The target is an IGFBP N-terminal domain-containing protein from Cyprinidae, possibly a single domain of it.

Target sequence: MLSIPEPIAPEPYNRTQYCQWPCKCPKTPPTCPPGVSLIMDGCDCCRACAKQVGEVCNEKENCDHHCGLYCDYSADKPRYEKGVCA

Starting minibinder sequence: NKKKIIKRLFRQLKYIKYIVKILEKEIKKAPSKNKKILRQELRQLIRKVKILRRKIIRFAKSKDSKHEEHQVERLYFFILQEIIEIIRLVKAQ

The two are predicted to dock like this:
């Protein structure tokens, strides 16, 4: 088996960090358009309007599961850090 | 069945917590120039592990568990990816 070369160490860390703590939330949760669910974000930090079909989603910005949507990460190789709601 | 899945998820959580303790020790040994960044990444990882535990509990208690199971599986995947990246950073030092 061929040895895979070690990647160059990232400086700074290059993995996308969608969650940051401590949470800084708006005083009031956002008003969502009709048919758009208000959900807790993927970081368990703040309430946000859920992403709808075709929108970009990630660890923090989740899809509207009340509409049966899930984040499809399959196109974001090799890190699978972002997806599209479907 | 759901009971077997929950038992497996708690075993995986226990193993992740063990890996985190190993990473704490390895980061303590790291050269000082990257130690601060590694500690920050480890803090975020520990926070995500706490969230994973809460999601497993929500999955265990839910009647319609498809959403809760999906949330657990995605967060577990993200935690594993972060562990791999932290290991790579530690080894590169």
């Amino acid at each position: 088996m061929l040895s895979i070369p070690e990647p160059i160490a990232p400086e700074p860390y290059n993995r996308t960090q969608y969650c940051q703590w401590p949470c800084k939330c708006p005083k009031t949760p956002p008003t969502c358009p009709p048919g758009v669910s208000l959900i807790m974000d993927g970081c368990d930090c703040c309430r946000a309007c859920a992403k709808q079909v075709g929108e970009v989603c990630n660890e923090k910005e989740n899809c509207d599961h009340h509409c049966g949507l899930y984040c499809d990460y399959s196109a974001d190789k090799p890190r699978y850090e972002k997806g599209v709601c479907a | 069945n759901k009971k077997k899945i929950i038992k497996r998820l708690f075993r995986q959580l226990k193993y992740i917590k063990y890996i985190v303790k190993i990473l704490e020790k390895e980061i303590k040994k790291a050269p000082s120039k990257n130690k601060k960044i590694l500690r920050q990444e480890l803090r975020q990882l520990i926070r995500k592990v706490k969230i994973l535990r809460r999601k497993i509990i929500r999955f265990a208690k839910s009647k319609d568990s498809k959403h809760e199971e999906h949330q657990v599986e995605r967060l577990y995947f993200f935690i594993l990816q972060e562990i791999i990246e932290i290991i790579r950073l530690v080894k590169a030092q």

All structures and changes in binding described here come from computation, not measurement.

The first step evaluates Ile37→Met, at a position in the binder's second helix that has no lasting contact with the target. The resulting design is predicted to bind about as tightly as the starting baseline. Methionine also stays clear of the target. The hydrogen bond from binder Glu41 to target Gln17 and the salt bridge from binder Glu85 to target Arg79 disappear, apparently at little cost.

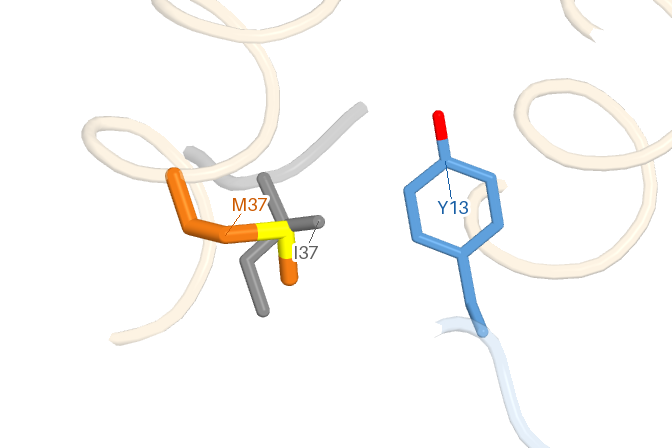
Ile37→Met near target Tyr13, with the old side chain in gray, the new one in orange and target residues in blue. These views use one predicted model apiece and draw its polar contacts as dashes; the description keeps to bonds found in a majority of the models.

Gln81→Tyr and Glu82→Lys come together in the third helix, where Gln81 rests against target Arg15 and Glu82 lies near the like-charged target Glu59. Predicted binding drops sharply. No reliable bound arrangement emerges, so the damage cannot be traced to either the bulky ring or the reversed charge.

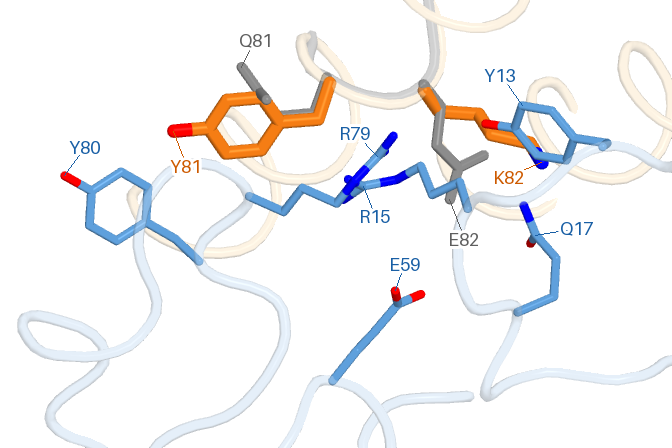
Gln81→Tyr and Glu82→Lys, overlaid on the earlier pose, with target Arg15, Glu59 and Tyr80.

The next step pairs Glu41→Asp with Leu89→Ala. Glu41 contacts target Tyr13 and hydrogen-bonds to Gln17, while Leu89 only grazes Tyr13. In terms of predicted binding, the variant is on par with the baseline. Neither shorter side chain holds a contact, and binder Phe77 loses touch with target Tyr80. The original contacts at 41 and 89 seem dispensable.

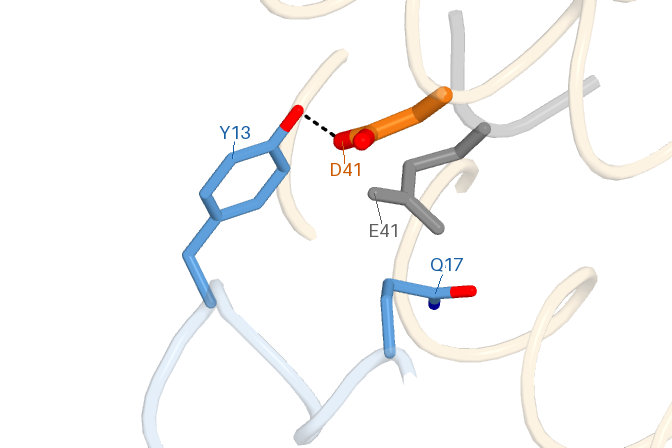
Glu41→Asp with target Tyr13 and Gln17.

Phe77→Lys replaces a third-helix ring that lies against target Tyr80. Taken on its own, it appears to disfavor binding in the prediction. The complex can no longer be modelled with confidence, plausibly because a charged side chain is a poor partner for this aromatic surface.

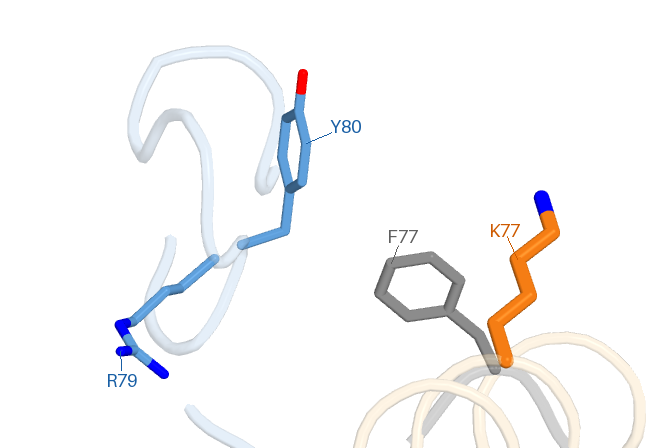
Phe77→Lys, overlaid on the earlier pose, with target Arg79 and Tyr80.

Ile51→Asn is combined with Glu85→Val. Ile51, in the second helix, nestles against target Trp21, Cys43 and Asp44; Glu85 meets target Tyr13 and Arg15 and pairs with Arg79. Set against the baseline, the variant shows inferior computed binding, and its placement is uncertain. A polar amide beside Trp21 is a likely liability, although the loss of Glu85 may contribute.

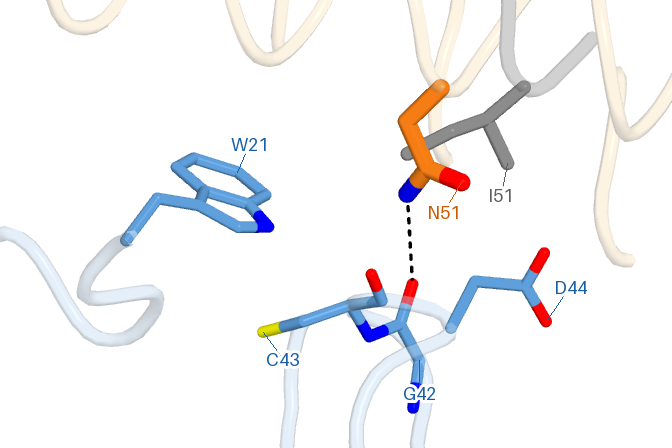
Ile51→Asn with target Trp21, Cys43 and Asp44.

Arg54→His and Arg88→Lys alter a second-helix salt bridge to target Asp44 and a glancing third-helix contact with target Pro7. Once they are made, the predicted interaction is undermined, and no dependable pose remains. Histidine, shorter and mostly neutral, would replace the bridge poorly, but the two substitutions are not tested separately.

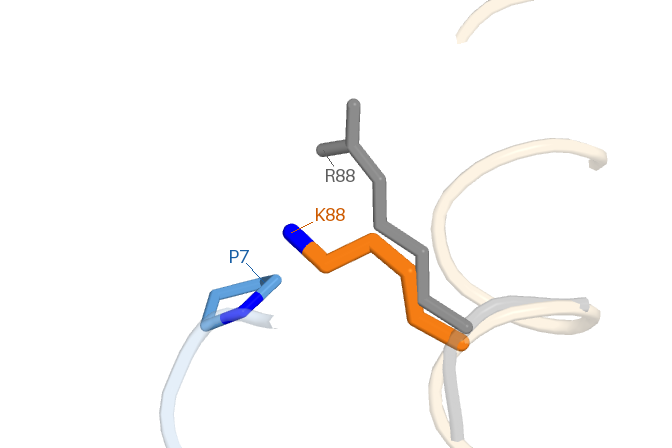
Arg88→Lys, overlaid on the earlier pose, with target Pro7.

His67→Phe changes a third-helix residue that leans on target His65. The result is expected to be about as tight a binder as the baseline. Phenylalanine keeps the contact, suggesting that histidine's polar atoms are unnecessary. Binder Gln71 gains a hydrogen bond to target Asn62, and Glu82 replaces Glu41 in bonding to target Gln17.

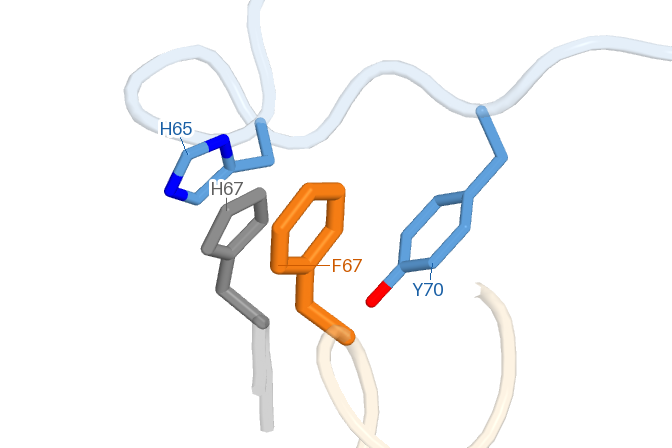
His67→Phe with target His65 and Tyr70.

Ile51→Val trims the side chain facing target Trp21, Cys43 and Asp44, while Arg74→Met replaces a third-helix residue lying along target Tyr73. Predicted binding goes up, and this variant becomes the baseline. Both new residues keep those partners as the binder shifts, gaining a salt bridge from its Lys55 to target Asp44 and losing that from Glu85 to target Arg79. Valine may allow a closer fit, and methionine may suit the ring by offering flexibility without charge, but their contributions cannot be separated.

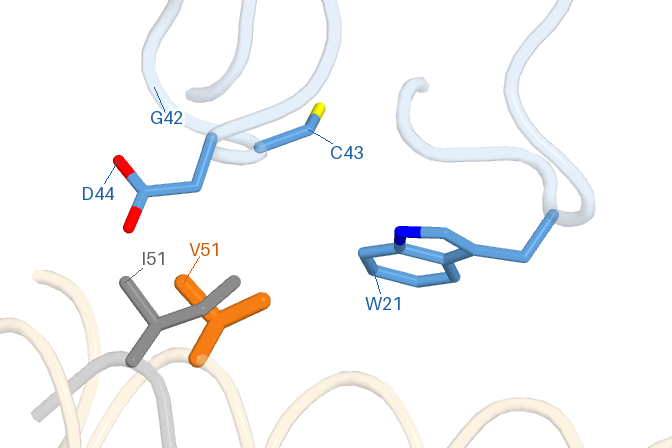
Ile51→Val with target Trp21, Cys43 and Asp44.

Gln81→Leu acts on a residue that, in the new baseline, only brushes target Arg15. The substitution makes the binder far superior in predicted binding and is carried forward. Leucine settles against both Arg15 and Tyr80 of the target, probably burying nonpolar surface that suits the amide less well. The pose moves again, bringing binder Arg88 onto target Tyr13 and drawing Val51 away from target Cys43.

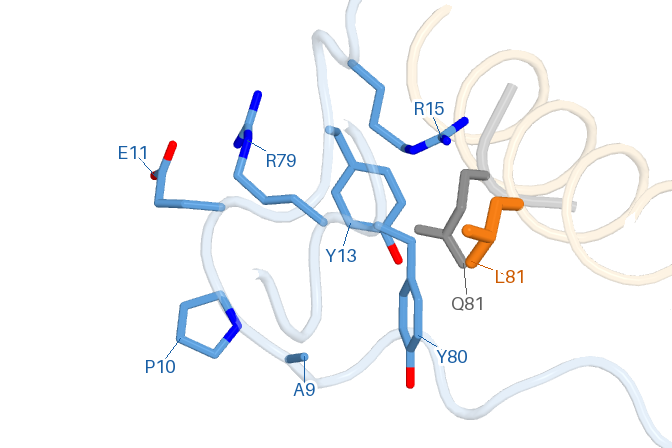
Gln81→Leu with target Tyr13, Arg15 and Tyr80.

Lys29→Arg lies in the first helix, without a persistent target contact. Taken alone, it appears neutral for modelled binding, as fits a conservative exchange that stays outside the interface. Binder Leu89 picks up target Tyr13, while Glu82 stops resting against target Gln17.

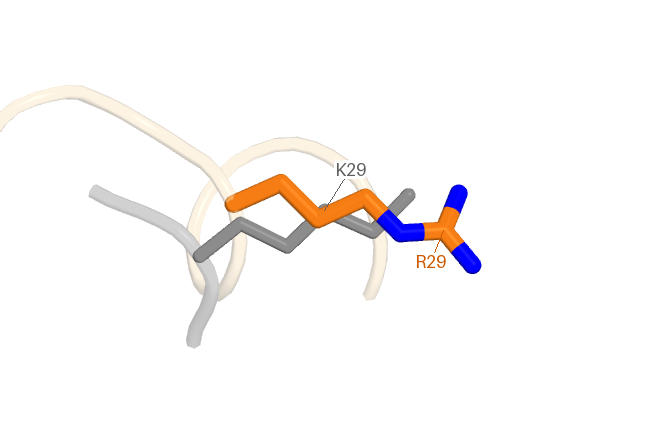
Lys29→Arg, with no target residue near enough to be drawn.

Phe78→Asp removes a third-helix ring that sits against target Glu59 and Tyr73. Compared with the baseline, the variant's predicted binding is far inferior. No trustworthy pose is obtained. Aspartate presumably both forfeits the ring's packing and brings a negative charge up to Glu59.

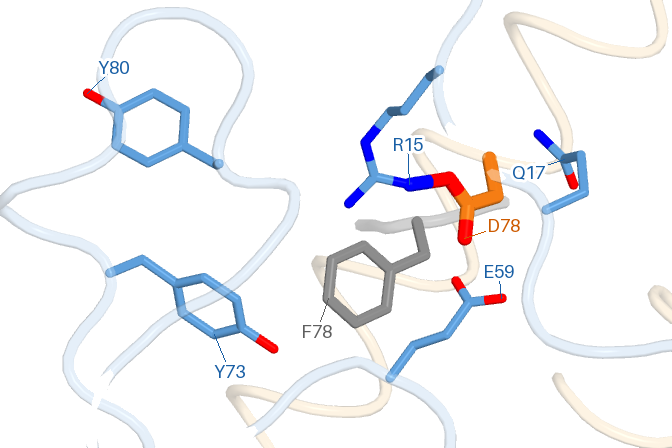
Phe78→Asp with target Arg15, Glu59 and Tyr73.

Arg11→Lys, in the first helix and away from the target, accompanies Phe77→Leu at the contact with target Tyr80. With both made, the computed interaction is preserved. Lys11 remains uninvolved and Leu77 still meets Tyr80. Given the earlier result with lysine, position 77 seems to need hydrophobicity more than aromaticity.

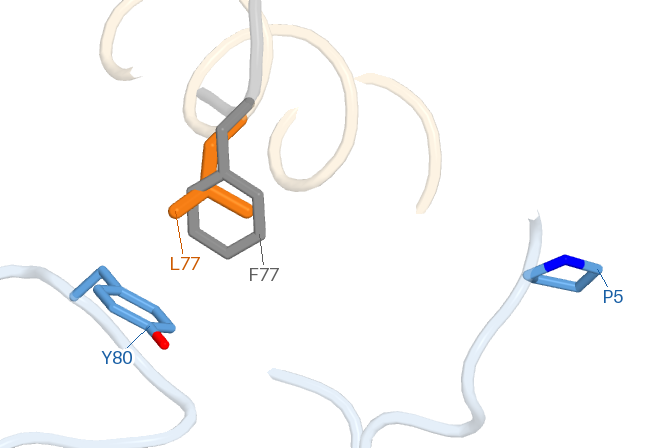
Phe77→Leu with target Pro5 and Tyr80.

The following step evaluates Arg47→His, where the second helix touches target Trp21, together with Phe77→Ile beside target Tyr80. The design is predicted to bind about as tightly as the baseline. Both contacts survive, so Trp21 apparently accepts a ring in place of arginine's long chain. Binder Met74 and Phe78 also reach Tyr80, and Lys66 reaches target Tyr70, without evident benefit.

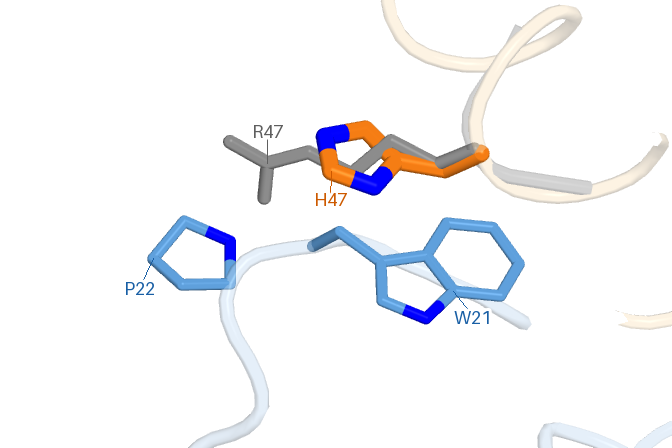
Arg47→His with target Trp21 and Pro22.

His67→Tyr revisits the contact with target His65. Predicted binding stays essentially put. Tyrosine maintains the contact, and binder Val51 regains target Cys43. Histidine, phenylalanine and tyrosine all serve here, which suggests that a flat ring suffices.

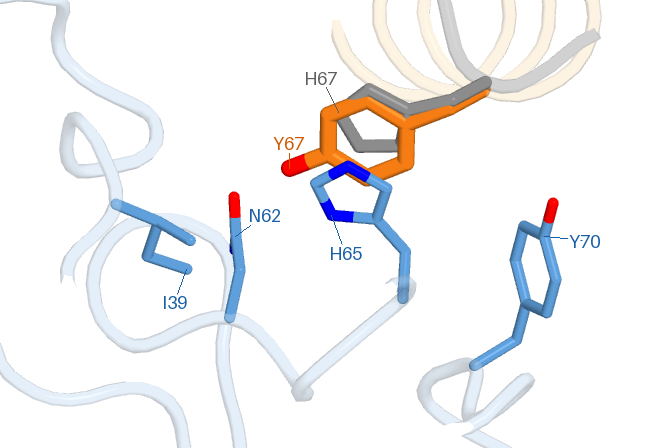
His67→Tyr with target Asn62, His65 and Tyr70.

Phe77→Ile is now made alone, again opposite target Tyr80. It leaves the binder on par with the baseline in expected binding. Isoleucine holds the contact, and binder Met74 and Phe78 once more close in on Tyr80, perhaps compensating for the missing ring.

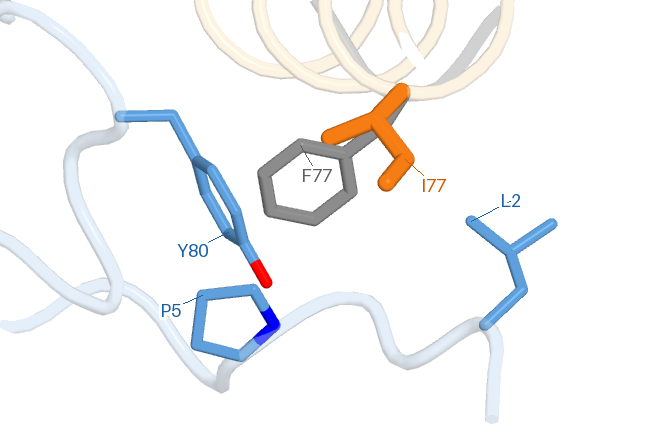
Phe77→Ile with target Leu2, Pro5 and Tyr80.

Glu41→Arg reverses the charge of a second-helix residue that by now has no stable target contact. On its own, it appears to favor predicted binding, and the variant becomes the baseline. Arginine merely skims target Asn14. Binder Glu82 gains a hydrogen bond to target Gln17 and is no longer close to Glu59, while Glu85 leaves target Tyr13. The benefit may be indirect, since arginine's own contact hardly explains it.

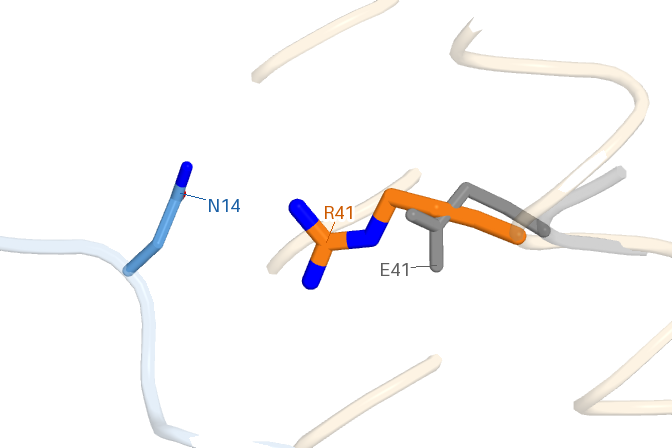
Glu41→Arg with target Asn14.

Leu81→Gln and Glu82→Arg replace the leucine lying against target Arg15 and Tyr80 and the glutamate bonded to target Gln17. Against the baseline, computed binding is far inferior. The binder adopts a different pose, in which Gln81 only grazes target Pro12 and Gln17, although Arg82 hydrogen-bonds to Gln17 and forms a salt bridge with target Glu59. Losing leucine is the likely cause, given its earlier effect, but arginine may share responsibility.

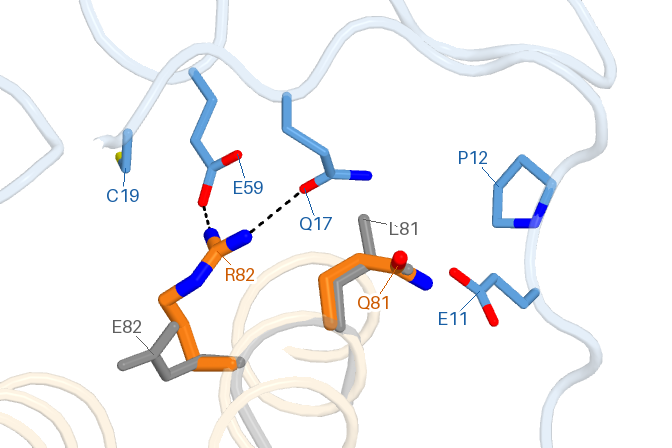
Leu81→Gln and Glu82→Arg, with the old binder overlaid on the new pose, alongside target Pro12, Gln17 and Glu59.

Glu82→Asp shortens the side chain that touches and hydrogen-bonds to target Gln17. Once it is made, the predicted interaction remains much as in the baseline. Aspartate trades Gln17 for a salt bridge with target Arg15 but sits near the like-charged Glu59, and binder Val51 loses target Trp21. These changes may roughly cancel.

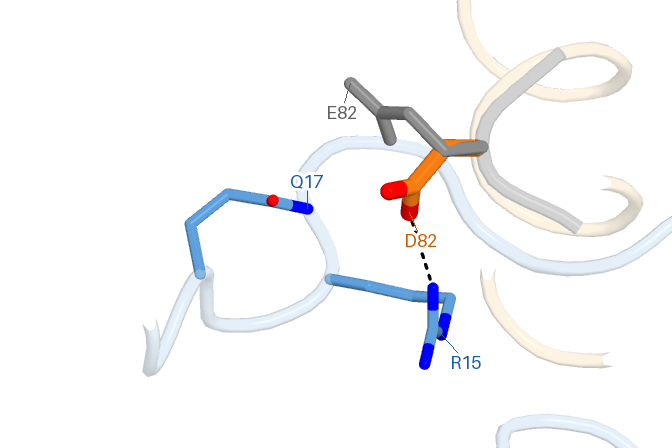
Glu82→Asp with target Arg15 and Gln17.

The best design overall carries Glu41→Arg, Ile51→Val, Arg74→Met and Gln81→Leu. It is predicted to bind far better than the starting design, with a confidently modelled interface.

Final sequence: NKKKIIKRLFRQLKYIKYIVKILEKEIKKAPSKNKKILRQRLRQLIRKVKVLRRKIIRFAKSKDSKHEEHQVEMLYFFILLEIIEIIRLVKAQ

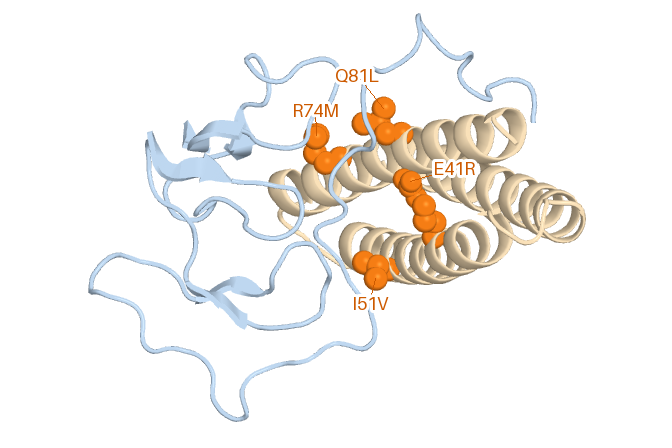
The final complex, with the target in pale blue, the binder in pale orange and the substituted side chains as orange spheres.

The predictions favor a binder that covers this loop-rich site with two helices. The third helix supplies a hydrophobic patch: leucine at 81 against target Arg15 and Tyr80, phenylalanine at 78 against Arg15, Glu59 and Tyr73, and phenylalanine, leucine or isoleucine at 77 against Tyr80. Methionine at 74 suits target Tyr73, though it is tested only alongside Val51. Position 67 accepts various rings against target His65, and position 82 either acidic residue.

On the second helix, the predictions favor a small hydrophobic residue at 51, joining Arg47 and Lys48 around target Trp21, and positive side chains for the target's acids: Lys48 for Glu59, and Arg54, Lys55 and Arg58 for Asp44. Arginine is preferred to glutamate at 41, for reasons that remain unclear.

The clearest things to avoid are lysine at 77, aspartate at 78 and glutamine in place of leucine at 81. Asparagine at 51, histidine at 54, tyrosine at 81 and a positive residue at 82 also warrant caution, although each accompanies weaker predicted binding only in combination with another substitution.